# Side-chain swaps in a nanobody designed against an Ignicoccus regulator-like protein

The starting design was a 126-residue nanobody (VHH), modelled against a mostly helical surface of a transcriptional regulator-like protein from Ignicoccus.

Target sequence: MLLRPHCEVAASEVLPSIRAAVVYYLSKHYNLSNYVIAKKIGTTASTVSNYLKDKRSKWDKVNEILNDPEASKLVKLMAKLIAEDKATPEDLSYLMCKTCRTLMRKWQKATCLPIPSF

Starting nanobody sequence: QVQLQESGGGLVAAGGSLRLSCAASGNGSKFFLMGWYRQAPGKERELVASILLSGYAEYADSVKGRFTISRDNAKNTVYLAMASLKPEDTAVYYCAAETGATLPAALYYDDEPEYWGQGTQVTVSS

Folding the sequences together gives this model.
């Protein structure tokens, strides 16, 4: 039995993939270095490097996000705000949450479906 | 509970202007995204403009340069200034808002706005 609420599933499985997709788009589309990305999002260059490392399972999720019509729009918006120094913590938190909800629905995670009433 | 009240619609000649307003009320909610959608007869509802809490706005291509969205966070009110109106802009305009991640994801699993107004008619005559 798993004592894992849906928020823990999102934290462990979905949110890291979204962060990786945003970092990837900043690196490839905006041509930002790991150091610049790290400064803009408030983390370390090593953390950025870890998001960009090619791991099969992570890359499959990132590619799926960037090819999804709805999720990719949100990721691109977050990247644009970050690249242009217009990002605020409140806007990014909201956009991350919205992207997560979109992906949990599309990926049909057991914890994303409505829990039956007991 | 959250209620959205639109005002400012009406009949206007082509090339004219209108300003829509939408006041949000309810349990002290913070509205991270507010926006305007429209639905013309026989068409699907489409996004017109949206605005983040910070004031960052996005527009449908069909209205860029003619419409301006703005918000007053102290009043929880969003505005749509519409200029250079065309007959194609004729539609029912709906205010929409989202409070963000205040609800558990398990209870909310679609990506449509949480709250909608009743709509206000905008008719642009030629």
């Amino acid at each position: 039995m798993l004592l894992r609420p849906h928020c823990e599933v999102a934290a462990s499985e979905v949110l890291p993939s979204i962060r990786a997709a945003v970092v990837y788009y900043l690196s490839k589309h905006y041509n930002l270095s790991n150091y610049v990305i790290a400064k803009k999002i408030g983390t370390t260059a090593s953390t950025v490097s870890n998001y960009l490392k090619d791991k099969r399972s992570k890359w499959d999720k990132v590619n799926e996000i960037l090819n999804d019509p709805e999720a990719s729009k949100l990721v691109k918006l977050m990247a644009k705000l970050i690249a242009e120094d217009k990002a605020t913590p409140e806007d990014l938190s909201y956009l991350m949450c919205k992207t997560c909800r979109t992906l949990m629905r599309k990926w049909q995670k057991a914890t994303c479906l409505p829990i039956p009433s007991f | 509970q959250v209620q959205l009240q639109e005002s400012g619609g009406g009949l206007v000649a082509a090339g004219g202007s209108l300003r829509l307003s939408c006041a949000a009320s309810g349990n002290g909610s913070k509205f991270f995204l507010m926006g305007w959608y429209r639905q013309a007869p026989g068409k699907e509802r489409e996004l017109v403009a949206s605005i983040l809490l910070s004031g960052y706005a996005e527009y449908a291509d069909s209205v860029k340069g003619r419409f301006t969205i703005s918000r007053d966070n102290a009043k929880n009110t969003v505005y749509l200034a519409m200029a250079s109106l065309k007959p194609e802009d004729t539609a029912v305009y709906y205010c929409a808002a989202e409070t963000g991640a205040t609800l558990p994801a398990a209870l909310y699993y679609d990506d449509e706005p949480e709250y909608w107004g009743q709509g206000t008619q905008v008719t642009v005559s030629s």

All structures and binding outcomes described here were computed, and none was measured. Numbering runs sequentially along each chain, without an antibody scheme, and residues belong to the nanobody unless marked as the target's.

In CDR1, F32 and L33 lay against target Y94, and K30 formed a salt bridge with target E90. In CDR2, L52 rested on target D91, Y94 and L95, L53 met target E90, and S54 hydrogen-bonded to target D91. Y56 covered target L77, L81 and K86 and hydrogen-bonded to target K80. In CDR3, E98 engaged target Y94 and K98, while D111 sat near the like-charged target E70. Each variant was built on and compared with the best design so far, called the parent.

## The surface around target D91 and Y94

Variant L52->R + P104->Q was predicted to behave as a severely compromised binder. In the parent, L52 lay against target D91, Y94 and L95, whereas P104 in CDR3 only grazed target H6. The variant could not be placed reliably. Arginine might in principle pair with the aspartate, but its long, charged side chain may fit poorly against the adjacent ring and leucine.

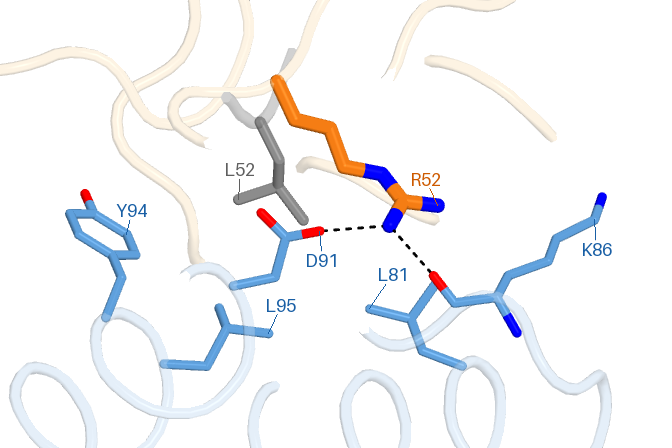
L52->R beside target D91, Y94 and L95, with the old side chain in gray, the new one in orange and target residues in blue. The close-ups each come from a single predicted structure, whose polar contacts are dashed; some don't hold up in repeat predictions, and the text doesn't count them.

The complex with the E98->R + A106->I variant was computed to hold together far less tightly than the parent's. E98 had leaned on target Y94, hydrogen-bonded to it and formed a salt bridge with target K98, while A106 had only brushed target L113. No dependable pose emerged. Placing a positive charge beside the target lysine was a likely liability, although the swaps were not tested separately.

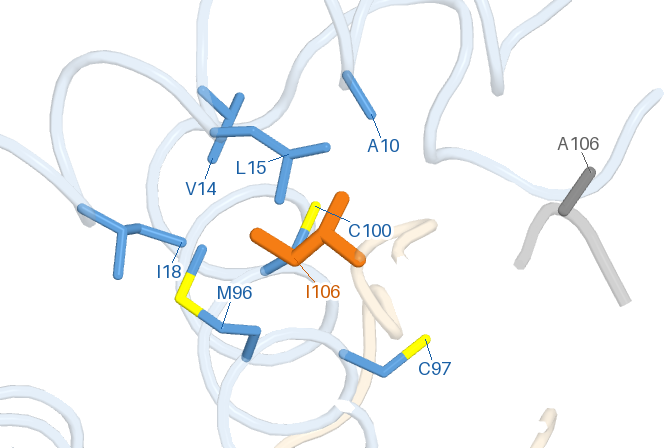
A106->I, with the variant superimposed on the parent's pose, near target V14, L15, M96 and C97.

S54->N + A105->F + Y108->P was predicted to impair binding greatly. S54 had hydrogen-bonded to target D91, including a backbone interaction. In CDR3, A105 scarcely reached target H6 and Y108 had no persistent partner. The variant's position was uncertain. Asparagine may not reproduce the geometry of the smaller serine, and proline could also have distorted CDR3.

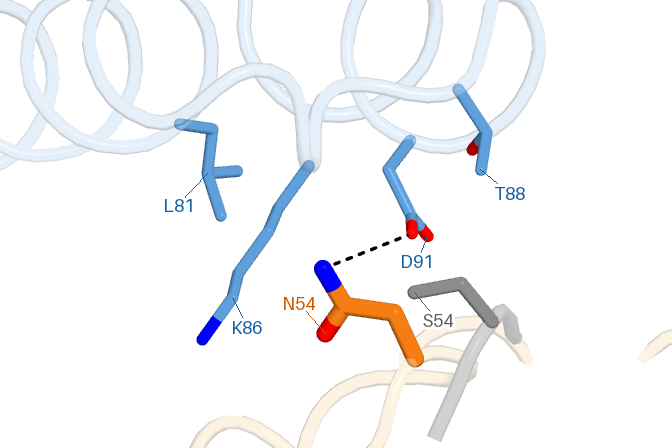
S54->N with target L81, K86, T88 and D91.

The F32->L + S54->K + P104->V variant was expected to bind far more weakly than the parent. It removed the aromatic ring lying on target Y94 and the serine bonded to target D91, along with a proline that hardly met target H6. No reliable complex was obtained. A lysine offered to the target aspartate apparently could not make up for these changes.

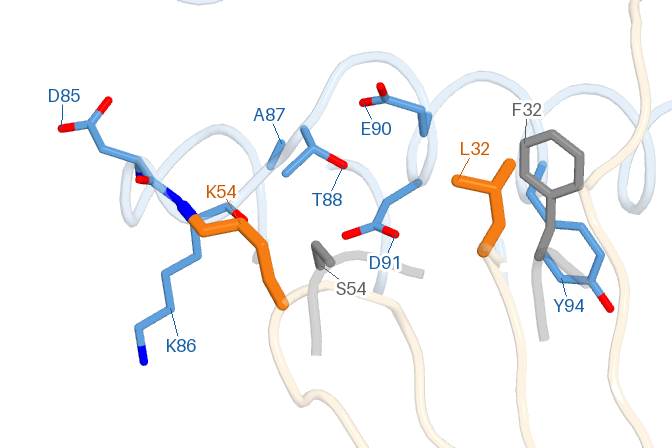
S54->K and F32->L near target T88, E90, D91 and Y94.

Variant L33->W + G100->M behaved in the models as a much improved binder and became the parent. W33 kept the CDR1 contact with target Y94 while presenting a broader, aromatic surface. In CDR3, G100 had only skimmed that tyrosine, but M100 settled against target S93 and Y94. E58 also gained a contact with target L77. Fuller burial of the tyrosine plausibly explained the gain, though neither swap could be credited alone.

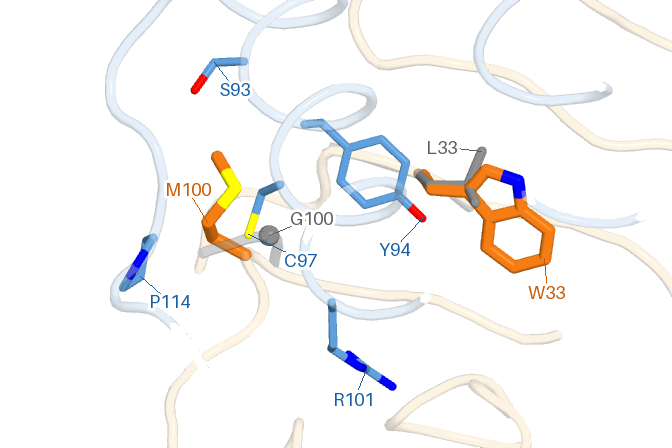
G100->M and L33->W with target S93, Y94 and C97.

## CDR2 and its neighbouring loops

The complex with the L53->R + Y56->K + D110->K variant was predicted to be much weaker than that of the new parent. There, L53 touched target E90 and made a backbone hydrogen bond to target D91, Y56 retained its starting contacts, and D110 lay at the fringe of target R105. The variant had no trustworthy pose. All the swaps added positive charge, which may have been especially unwelcome at position 56, near target K80 and K86.

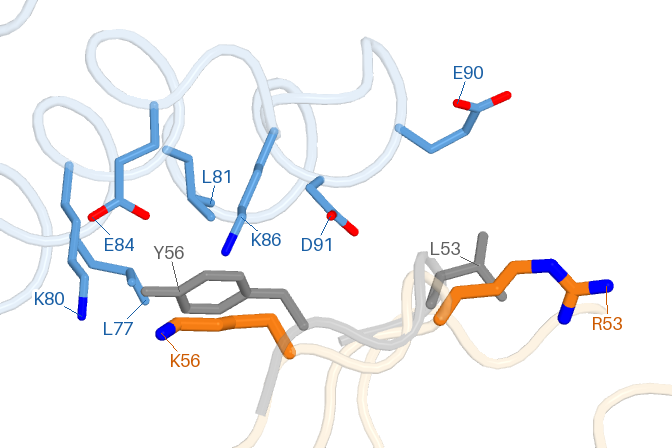
Y56->K and L53->R with target L77, K80, L81, K86, E90 and D91.

Y56->K + A101->K + D111->P probably impaired binding, with a large predicted loss. K56 still reached target L77 and L81, but the hydrogen bond to target K80 gave way to a close approach of like charges. P111 lost the salt bridge that D111 made with target R105 in this parent. The pose moved, and L53 lost its backbone bond to target D91. K101 gained a backbone hydrogen bond to target R101, where alanine had merely grazed target C97, but this was evidently not enough.

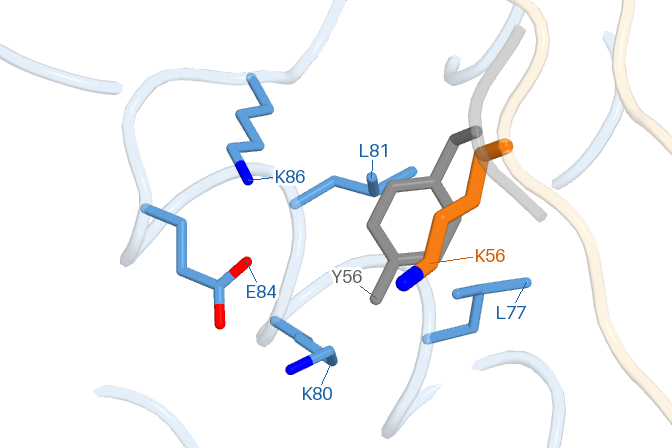
Y56->K among target L77, K80, L81, E84 and K86.

Compared with the parent, the F32->I + L103->V variant was expected to bind much more weakly. I32 touched target E90 and Y94 as phenylalanine had, and position 103 exchanged a glancing contact with target L113 for one with target H6. However, the nanobody shifted: L107 met target H6, while S54 lost its backbone bond to target D91 and Y56 its bond to target K80. Replacing a flat ring with a branched side chain may have disturbed the seating of CDR2.

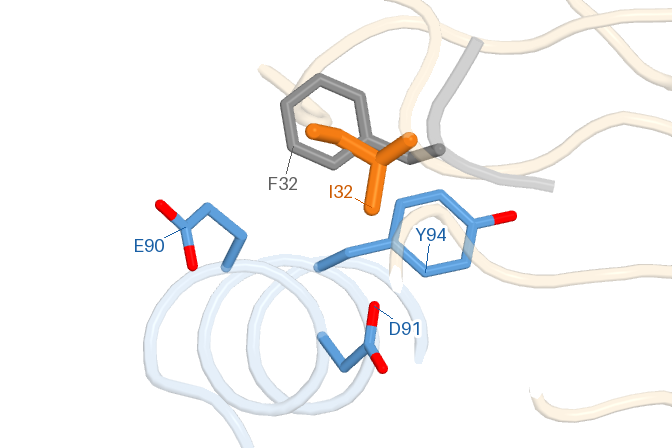
F32->I beside target E90, D91 and Y94.

Variant S54->F + M100->N was modelled as a badly compromised binder. Phenylalanine removed the hydroxyl facing target D91, and asparagine put a short polar group where methionine had lain on target S93 and Y94. The variant could not be positioned with confidence, and either swap could have been responsible.

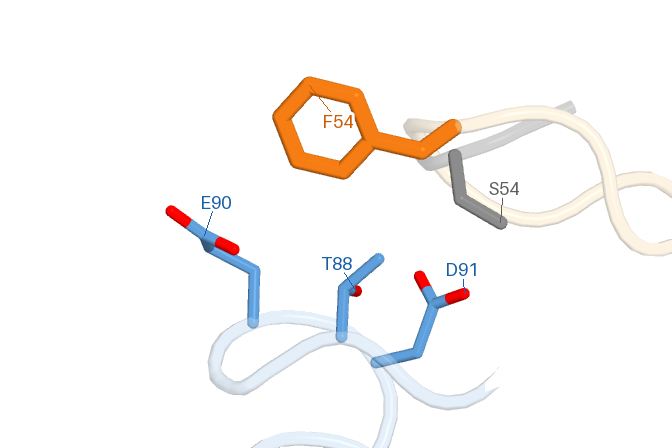
S54->F, with the variant overlaid on the parent's pose, beside target T88, E90 and D91.

The complex with the L52->R + Y56->W + D111->L variant was computed to be far less tight than the parent's. Arginine again replaced the leucine on target D91, Y94 and L95. Tryptophan kept position 56 aromatic but was bulkier and offered no hydroxyl to target K80, and L111 could not form a salt bridge with target R105. Without a reliable pose, these remained only possible causes.

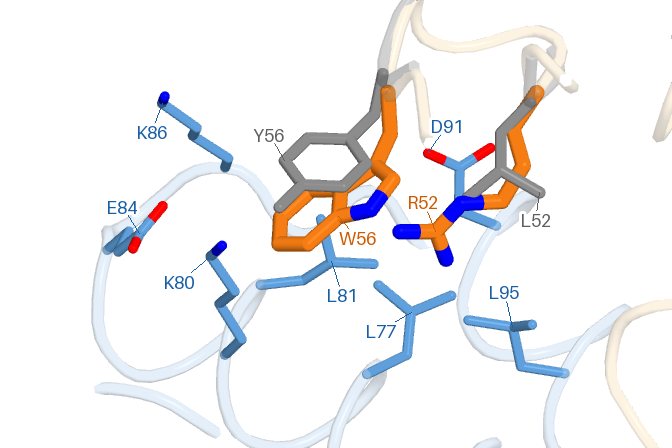
Y56->W and L52->R, with the variant superimposed on the parent's pose, near target L77, K80, L81, D91 and L95.

## CDR3 and the helix around target R101

D111->G + E112->L was predicted to improve binding, and both swaps were carried forward. G111 gave up the salt bridge and retained only a marginal contact with target R105, while position 112 had no stable partner before or after. The pose shifted, and Y109 came to rest on target R101 and T102. The swapped residues' own contacts did not explain the gain, but a flexible glycine may have let the loop settle differently.

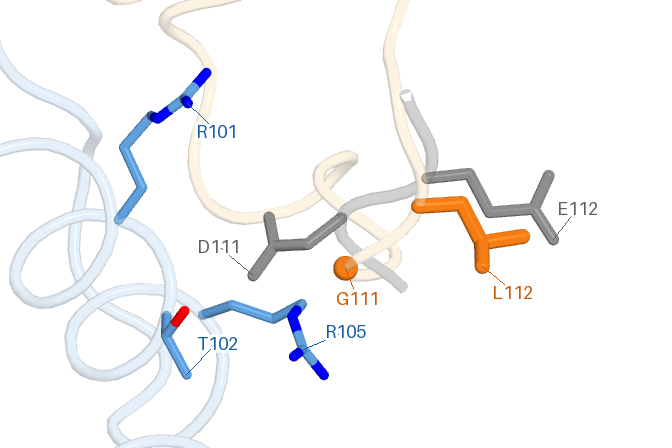
D111->G and E112->L with target R101, T102 and R105.

The W33->L + M100->G + P104->L variant was expected to bind far less tightly than this parent. It restored the starting residues at positions 33 and 100. L33 still met target Y94, but G100 only skimmed target Y94 and R101, where methionine had covered target S93, Y94 and C97. F32 also lost target E90, and L53 its backbone bond to target D91. Position 104 made no lasting contact in either design, so the result supported the value of W33 and M100 as a pair.

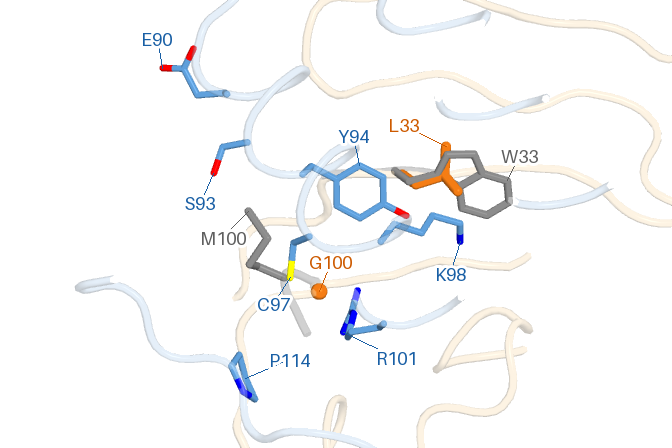
M100->G and W33->L with target S93, Y94, C97 and R101.

Variant E58->Q + P104->I + L107->T was predicted to behave as an improved binder and became the parent. Q58 in CDR2 lay on target L77 as glutamate had, but without the charge. Positions 104 and 107 had lacked steady contacts, whereas I104 now made a backbone hydrogen bond to target R101 and T107 lightly touched it. A106 also gained a backbone bond to that arginine, L103 met target K98, and Y109 hydrogen-bonded to the same lysine. Removing the proline may have freed the CDR3 backbone to gather around the arginine, although no variant isolated that swap.

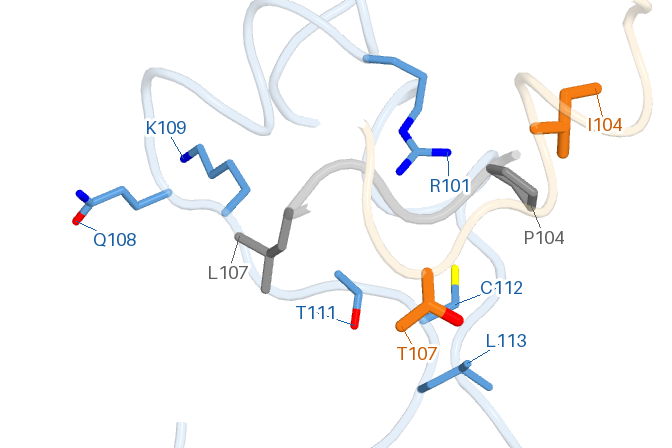
P104->I and L107->T near target R101, Q108, K109 and L113.

## CDR1 and CDR2 over target Y94, L95 and L77

The complex with the F32->L + L52->A variant was predicted to be much looser than the parent's. L32 kept target Y94 but lost target E90. A52 hardly reached target D91 and no longer met target Y94 or L95. Both smaller side chains were still nonpolar, suggesting that this surface needed enough bulk to fill it as well as hydrophobic character.

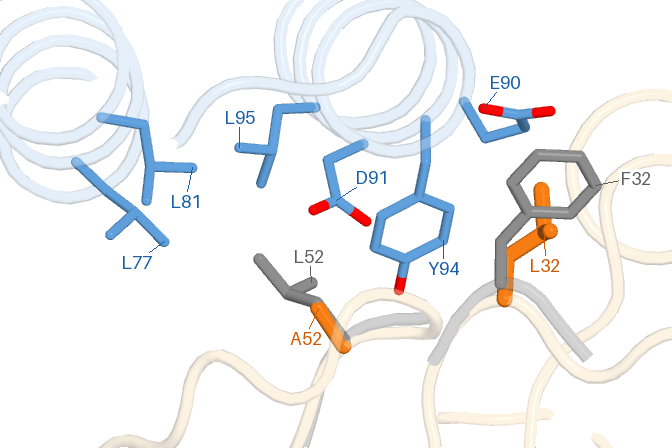
L52->A and F32->L with target E90, D91, Y94 and L95.

L52->R + T107->F was computed to impair binding severely. The leucine on target D91, Y94 and L95 was replaced together with a threonine at the edge of target R101, and no credible pose resulted. Every variant carrying R52 had fared this way despite different accompanying swaps, which made the arginine the likeliest cause.

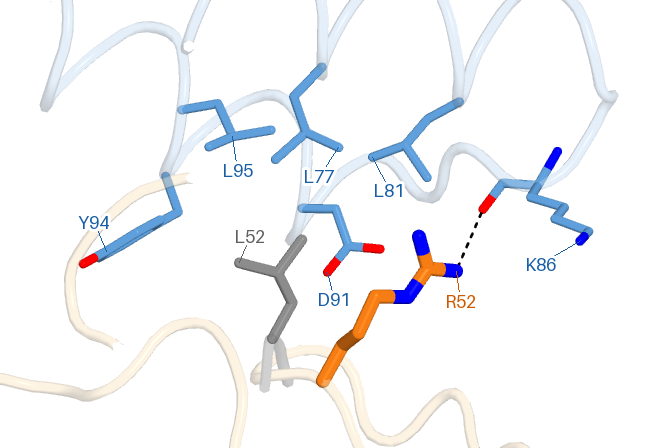
L52->R among target L81, K86, D91, Y94 and L95.

The W33->P + Q58->E variant was expected to bind much more weakly than the parent. P33 still touched target Y94 and E58 still touched target L77, but L52 lost its contact with target L95. Because E58 had been tolerated in earlier parents, proline was the stronger suspect, as it offers less surface than tryptophan and constrains the backbone.

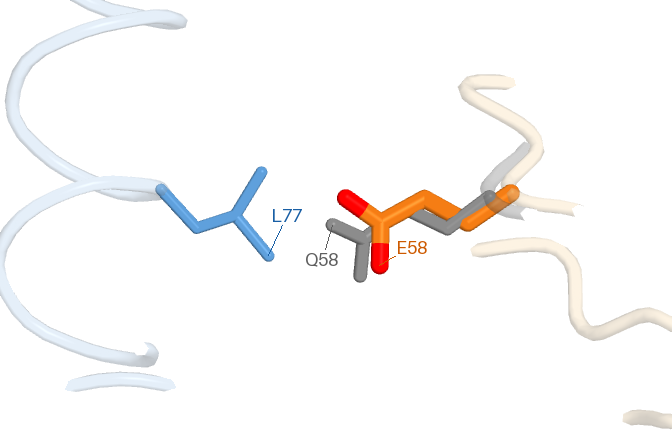
Q58->E beside target L77.

## The whole interface

The best design overall carried L33->W + E58->Q + G100->M + P104->I + L107->T + D111->G + E112->L. It was predicted to bind far better than the starting nanobody, and its interface was modelled with confidence.

Final nanobody sequence: QVQLQESGGGLVAAGGSLRLSCAASGNGSKFFWMGWYRQAPGKERELVASILLSGYAQYADSVKGRFTISRDNAKNTVYLAMASLKPEDTAVYYCAAETMATLIAATYYDGLPEYWGQGTQVTVSS

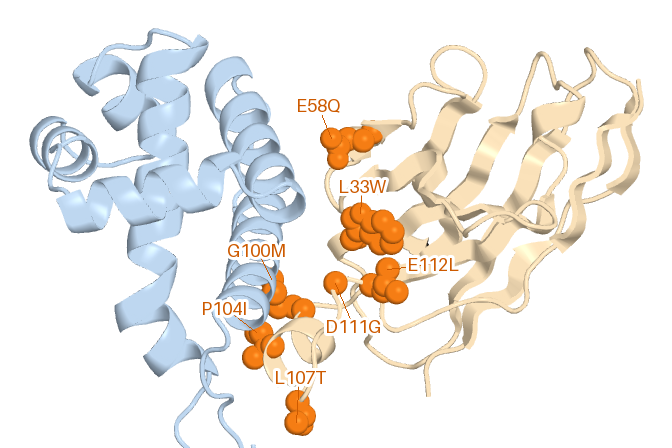
The whole final complex, with the target in pale blue, the nanobody in pale orange and side chains that differ from the start as orange spheres.

The predictions favored a binder that enclosed target Y94 with large aromatic or nonpolar side chains, here F32, W33, L52, M100 and L103, together with an acidic E98 linking that tyrosine and target K98. In CDR2, they favored the small, hydrogen-bonding S54 at target D91, L53 against target E90, and the ring of Y56 over target L77, L81 and K86. In CDR3, they favored a loop making backbone hydrogen bonds from positions 103, 104 and 106 to target R101, with Y109 lying along the same helix. The salt bridge from position 111 was dispensable.

The predictions disfavored variants with positive charge at positions 52, 56 or 98, a larger residue at 54, smaller ones at 32, 52 or 100, or proline at 33. Because the swaps were always made in groups, these preferences were inferences, best supported where a position was changed repeatedly.